The target is the CRISPR-associated endoribonuclease Cas2 from Chloroflexota.

Target sequence: MRCLLIYDIPNDRARQKIADACLDYGLQRIQYSAFSGNLSRTHQRELMTEVKRRLGKNAGNIQLFTFPDDIWNARRVINQGESHE

Starting nanobody, with both chains numbered sequentially: QVQLQESGGGLVQAGGSLRLSCAASGSIFDNDPMGWYRQAPGKEREFVAAIIGDFITVYADSVKGRFTISRDNAKNTVYLQMNSLKPEDTAVYYCAVFESDDPDDEYWGQGTQVTVSS

This is the structural model for those sequences.
């Protein structure tokens, strides 16, 4: 199952720690505050537990969407200029 | 424990329109990706359209520009507006939901028949 994790977190330290958790689980950054990759159900639950822990009491919104790869592969993409990291 | 019921199928002439509905019961509907798939006799089920959250829509190339997926979270319902129908669109249309936080990761409706006569 393809996962898309997106967030809006004002606190810089918390935001960095949550991005680090996404990378630790093997997700790839696709936008400044968006990560994507394939995770098992167990890893999805573990990741959401971990990002909640790292968010702590900071304000923020974190969403995880899970769907088949055929939905992911049907997305439209426009890239102009340089790659994002 | 999510139950899905499709409606709105039927017989229509080529070039016509139909609107399919998929009513969902259960929890966490407004966050879960939902989609439409279709299966013609003797063919594999194929992706048609999906909505992720309430803001990302995705379409198969064969229906892009003709079909529009939408969601009404107040009614727990997703819609598929099908315009400019072709005989190739003839199939059983299935609604699906893909729950993000539940051990049961997908639920399917029973399907509704769409028949497009030439």
């Amino acid at each position: 199952m393809r996962c898309l994790l997106i967030y809006d977190i004002p606190n810089d330290r918390a935001r960095q720690k949550i991005a680090d958790a996404c990378l630790d689980y093997g997700l790839q950054r696709i936008q400044y505050s968006a990560f994507s990759g394939n995770l098992s159900r167990t890893h999805q639950r573990e990741l959401m537990t971990e990002v909640k822990r790292r968010l702590g009491k900071n304000a923020g919104n974190i969403q995880l969407f899970t769907f088949p790869d055929d939905i992911w592969n049907a997305r439209r993409v426009i890239n102009q200029g340089e790659s994002h990291e | 424990q999510v139950q899905l019921q499709e409606s709105g199928g039927g017989l229509v002439q080529a070039g016509g329109s139909l609107r399919l509905s998929c009513a969902a019961s259960g929890s966490i509907f407004d966050n879960d990706p939902m989609g439409w798939y279709r299966q013609a006799p003797g063919k594999e089920r194929e992706f048609v359209a999906a909505i992720i959250g309430d803001f990302i829509t995705v379409y198969a190339d064969s229906v892009k520009g003709r079909f529009t997926i939408s969601r009404d979270n107040a009614k727990n319902t997703v819609y598929l507006q099908m315009n400019s129908l072709k005989p190739e669109d003839t199939a059983v249309y299935y609604c699906a939901v893909f729950e993000s936080d539940d051990p049961d990761d997908e639920y399917w409706g029973q399907g509704t028949q769409v028949t497009v006569s030439s």

All structures and changes in binding described here were computed, not measured.

## Variant 1: S100Y

In the nanobody's CDR3, S100Y replaced a serine that only grazed target R41, Q44, L64 and T66. Predicted binding was far weaker, and the nanobody could no longer be placed reliably. There may have been too little room for an aromatic ring.

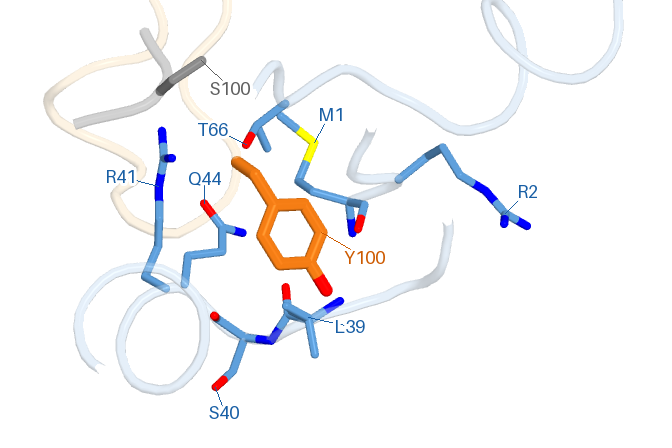
S100Y overlaid on the earlier pose near target R41, Q44 and T66, with the old side chain gray, the new one orange and target residues blue. Each close-up shows one of several predicted models, with close polar atoms joined by dashes; only those that persist from model to model count as bonds in the text.

## Variant 2: N31V/P33R/I52L

Binder P33 in CDR1 and I52 in CDR2 both rested against target F65 and F67, while binder N31 brushed target Q63 and F65. With N31V/P33R/I52L, the modelled interaction became much weaker. No convincing complex emerged. A charged arginine probably suited the two phenylalanines poorly, though its effect was not isolated.

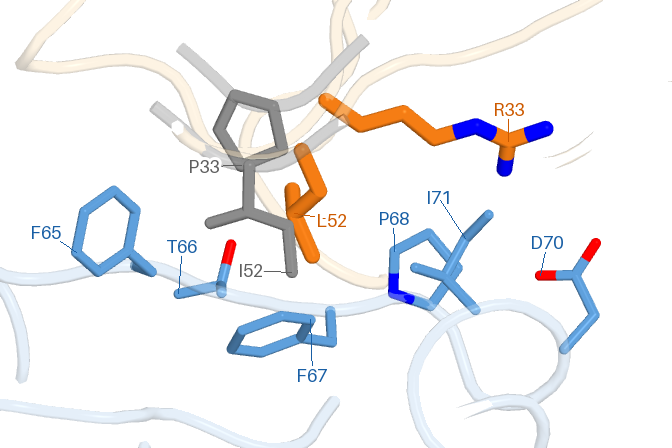
P33R and I52L beside target F65, F67 and I71.

## Variant 3: D101E/D102G

D101E/D102G changed two CDR3 aspartates that lightly touched target R45 and R41, respectively. The pair was predicted to improve binding and was carried forward. The backbone of E101 now hydrogen-bonded to target R41, and that of G102 to target R45. Binder E99 gained a backbone hydrogen bond to target T66, and binder D105 a salt bridge to target R41. Glycine's flexibility may have helped the loop settle, but either mutation could have contributed.

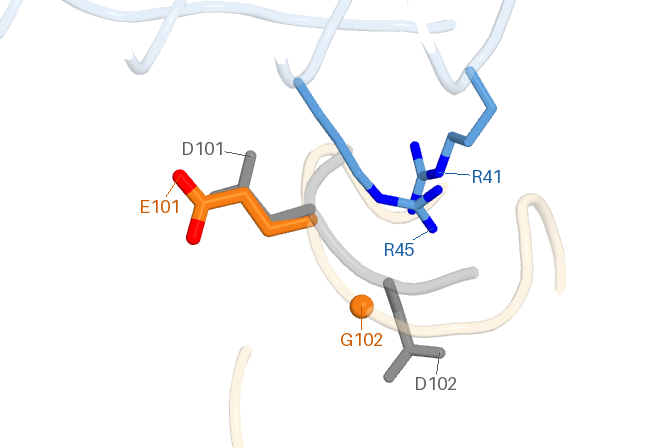
D101E and D102G with target R41 and R45.

## Variant 4: P33H/V58Y/S100I

P33H/V58Y/S100I altered the proline on the target's phenylalanines, a CDR2 valine against target A74, and a serine now hydrogen-bonded to target R41 and the L64 backbone. Predicted binding fell far below that of the best design so far, leaving no dependable pose. All three side chains grew, so crowding was plausible.

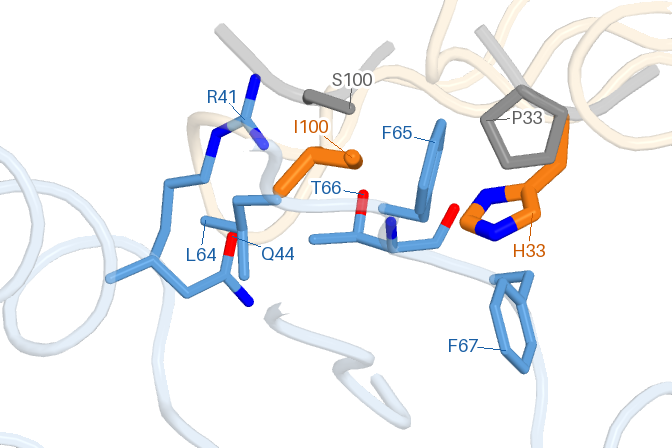
P33H and S100I overlaid on the earlier pose near target R41, L64, F65 and F67.

## Variant 5: P33E/G53M/F98V

Alongside the proline, P33E/G53M/F98V changed G53, at the edge of target F65, and F98, which lay against target M1, F67, P68 and I71. The modelled interaction weakened sharply, and its geometry became uncertain. Placing a carboxylate by this nonpolar patch and removing a broad ring from it could both have been costly.

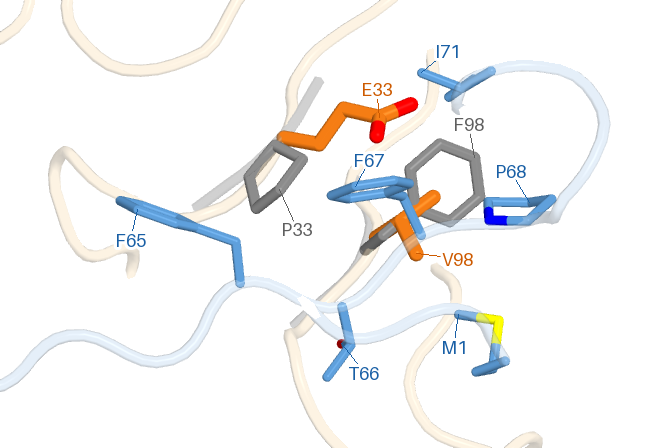
F98V and P33E near target M1, F65, F67, P68 and I71.

## Variant 6: P33F/V58M/S100Q/G102Q

P33F/V58M/S100Q/G102Q revisited the positions of variant 4 and also replaced the glycine whose backbone bonded to target R45. It was predicted to impair binding severely. Without a trustworthy complex the cause stayed unclear, although every replacement again added bulk.

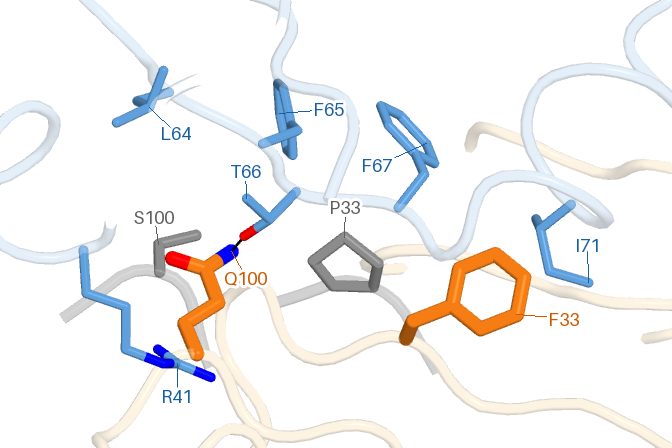
S100Q and P33F with target R41, L64, F65 and F67.

## Variant 7: D30S/E99P/S100V

In D30S/E99P/S100V, the original aspartate had no steady partner, the glutamate bonded through its backbone to target R41 and T66, and the serine bonded to target R41 and L64. Predicted binding was essentially unchanged, and the variant was not kept. P99 retained both backbone bonds, suggesting that the glutamate side chain was dispensable. V100 traded the serine's bonds for contact with target F65, and binder D105 lost its salt bridge, so gains and losses may have cancelled.

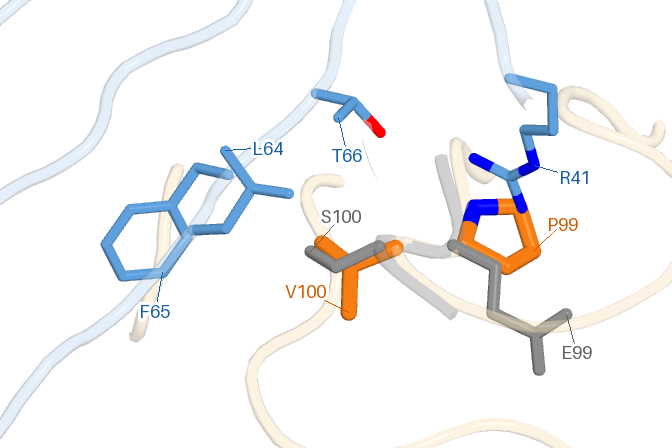
S100V and E99P beside target R41, L64, F65 and T66.

## Variant 8: P33L/F55I/V58F/F98I

P33L/F55I/V58F/F98I reshaped much of the nonpolar face, including the rings that met target F65 (from F55) and target M1, F67, P68 and I71 (from F98). Predicted binding was far weaker, with no well-defined arrangement of the chains. All four replacements were hydrophobic, which suggested that shape mattered as well as greasiness.

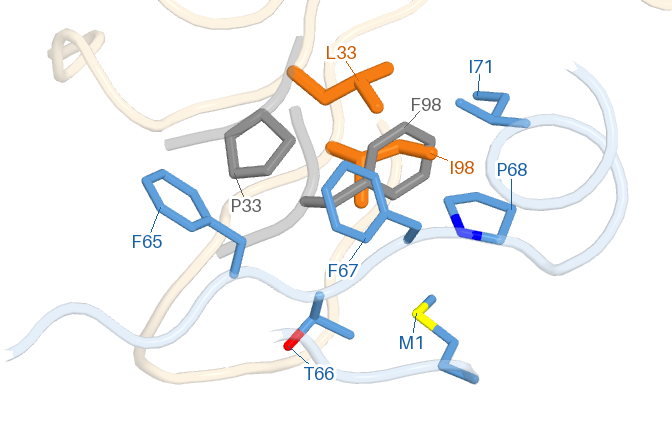
F98I and P33L near target M1, F65, F67 and I71.

## Variant 9: N31K/P33W/F98Y/G102E

N31K/P33W/F98Y/G102E changed three residues around target F65 and F67, plus the glycine bonded to target R45. The modelled interaction got much weaker and yielded no reliable contacts. Tryptophan in place of a compact proline was one suspect among several.

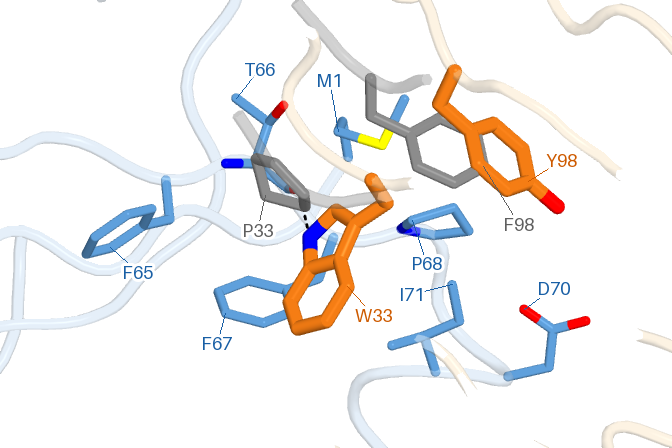
F98Y and P33W with target F65, F67, P68 and I71.

## Variant 10: G53K/D104L

Binder G53 skimmed target F65, and the backbone of binder D104 hydrogen-bonded to target R41. G53K/D104L was predicted to impair binding greatly. The nanobody had no credible placement; losing the glycine might have strained CDR2, or the more positive net charge might have been unwelcome near the target's arginines.

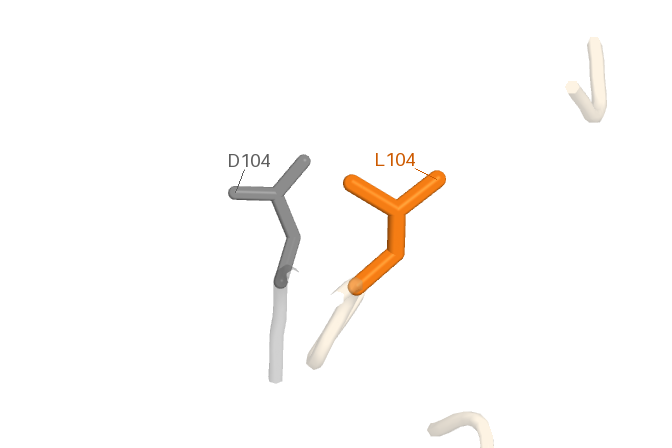
D104L, with no target residue near enough to be drawn.

## Variant 11: N31L/P33T/S100I

N31L/P33T/S100I replaced the two CDR1 residues by target F65 and the serine bonded to target R41 and L64. Predicted binding held about level, so the best design so far stood. L31 leaned on target F65, while T33 touched target F67 and hydrogen-bonded to the target's T66 backbone. Offsetting this, perhaps, binder E99 lost its bond to target T66 and binder D105 its salt bridge. Threonine seemed compact enough to stand in for proline.

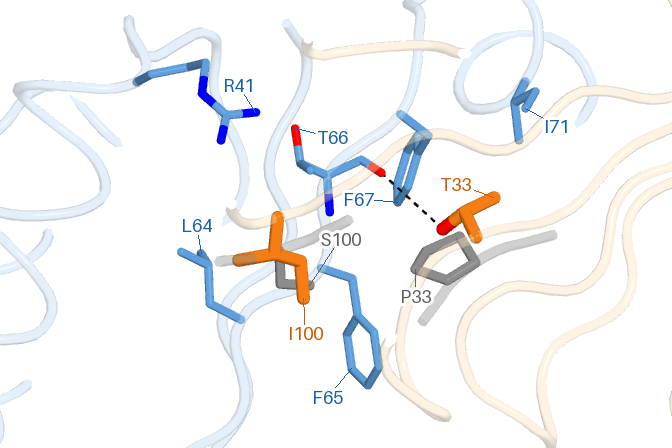
S100I and P33T beside target R41, F65, T66 and F67.

## Variant 12: E99L

E99L replaced the glutamate whose backbone bonded to target R41 and T66. The modelled interaction got stronger, and the mutation was kept. L99 preserved both bonds and binder D105 gained contact with target M1, yet binder S100 and G102 lost their hydrogen bonds. These contacts did not readily explain the gain; shedding a charge from an acidic loop may have helped.

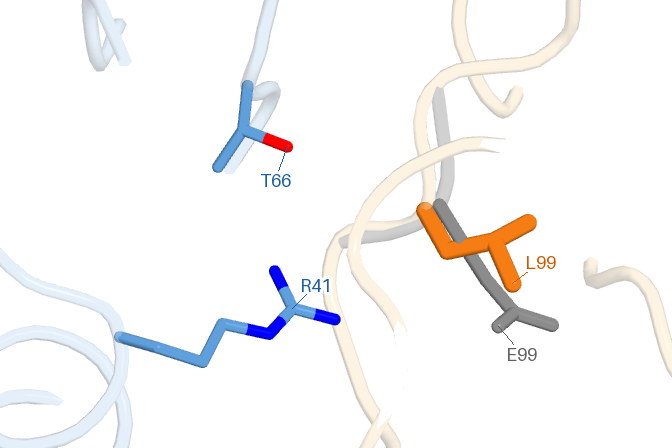
E99L with target R41 and T66.

## Variant 13: P33T/M34F/S100V

Before P33T/M34F/S100V, the proline still sat on target F65 and F67, the methionine had no consistent target contact, and the serine only brushed target R41, L64 and T66. Predicted binding was stronger, and all three mutations went forward. T33 lay against target F67, while V100 nestled against target L64, F65 and T66 and made a backbone bond to target R41. Binder N31 gained a bond to the target's L64 backbone, and binder I52 reached target I71. Better nonpolar packing was a likely reason, though F34, still without a steady target contact, could have acted indirectly.

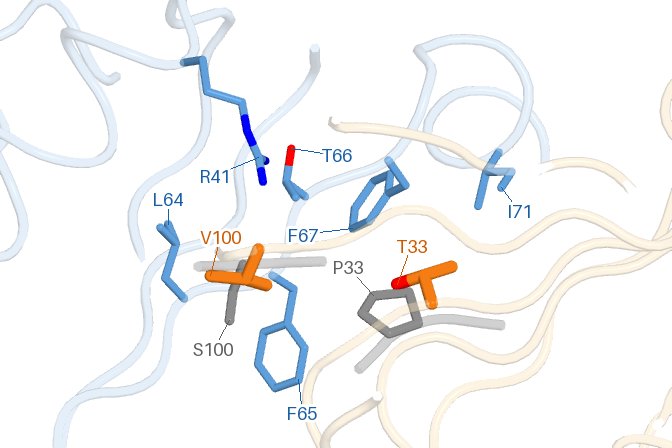
S100V and P33T near target R41, L64, F65, T66 and F67.

## Variant 14: L99Y/E101D

L99Y/E101D changed two residues that held target R41 through backbone hydrogen bonds. The pair was predicted to impair binding and was dropped. Both bonds disappeared, although binder D105 regained its salt bridge to that arginine. The bulkier tyrosine or shorter aspartate may have shifted the loop's backbone.

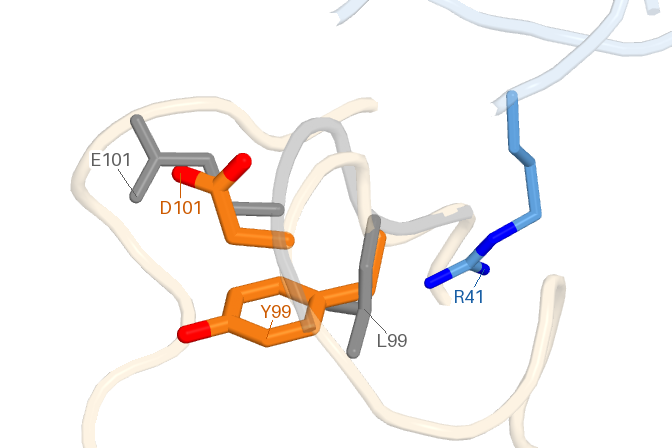
L99Y and E101D with target R41.

## Variant 15: D104E/E106S

Binder D104 had a backbone bond to target R41, and binder E106 just reached target M1. D104E/E106S left predicted binding much the same and was not adopted. E104 lost the bond and S106 had no steady partner, suggesting that neither contact was essential.

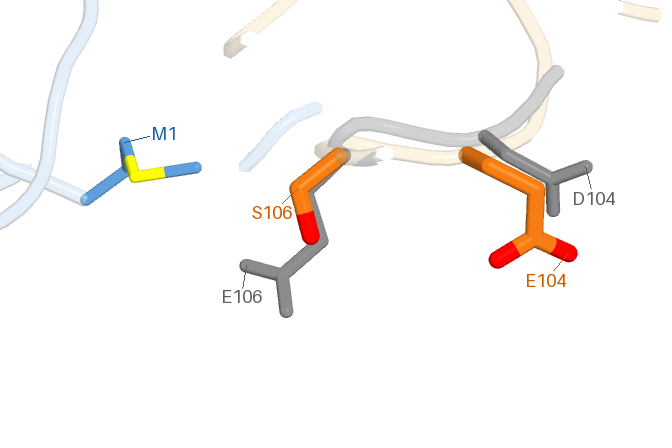
D104E and E106S with target M1.

## Variant 16: Y59D/D104E/D105S/E106S

Y59D/D104E/D105S/E106S repeated that pair and also replaced Y59, in glancing contact with target A74, and D105, which lay against target M1 and R41. The modelled interaction strengthened, and all four were kept. D59 formed a salt bridge and a backbone hydrogen bond with target R76, while S105 stayed against target R41. Since D104E/E106S alone had made little difference, the new charge pairing was an attractive explanation, but D105S could not be excluded.

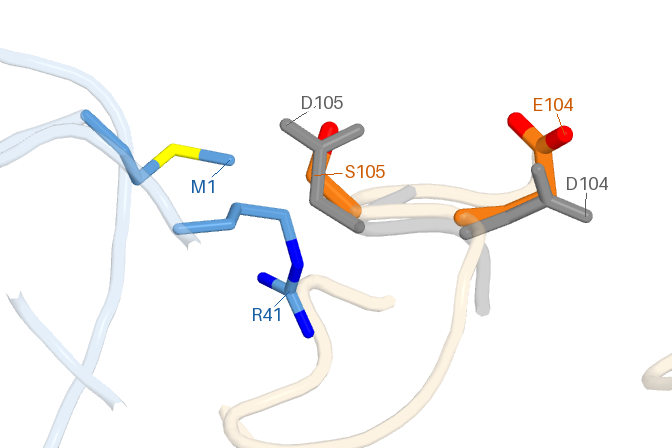
D105S and D104E with target M1 and R41.

## The final design and what Cas2 favors

The best design overall carried P33T/M34F/Y59D/E99L/S100V/D101E/D102G/D104E/D105S/E106S. Its interface was confidently modelled, and its predicted binding was far stronger than the starting nanobody's.

Final sequence: QVQLQESGGGLVQAGGSLRLSCAASGSIFDNDTFGWYRQAPGKEREFVAAIIGDFITVDADSVKGRFTISRDNAKNTVYLQMNSLKPEDTAVYYCAVFLVEGPESSYWGQGTQVTVSS

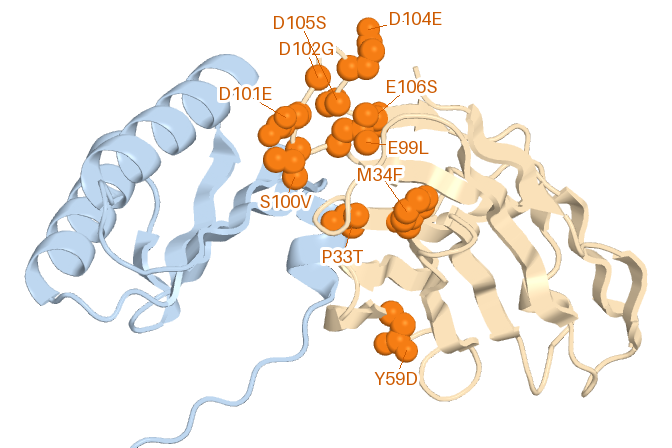
The final complex, with the target pale blue, the nanobody pale orange and side chains that differ from the start as orange spheres.

The predictions favor a closely fitted nonpolar surface over target F65, F67, P68, I71 and A74. Here it came from the binder's aromatic F47, F55 and F98 and aliphatic A50, I52 and V58, with a compact residue at position 33 and a branched one such as valine at 100. Around that core, they favor binder Y37 hydrogen-bonding to target D70, acidic residues at binder 59 and 61 facing target R76, and a CDR3 that offers its backbone to target R41, as binder L99, V100, E101 and G102 did.

They argue against tyrosine at binder position 100. Larger or charged residues at 33, added bulk at 58, and replacements of binder G53, F98 or G102 also look best avoided, although these appeared only in combinations and their individual costs remain uncertain.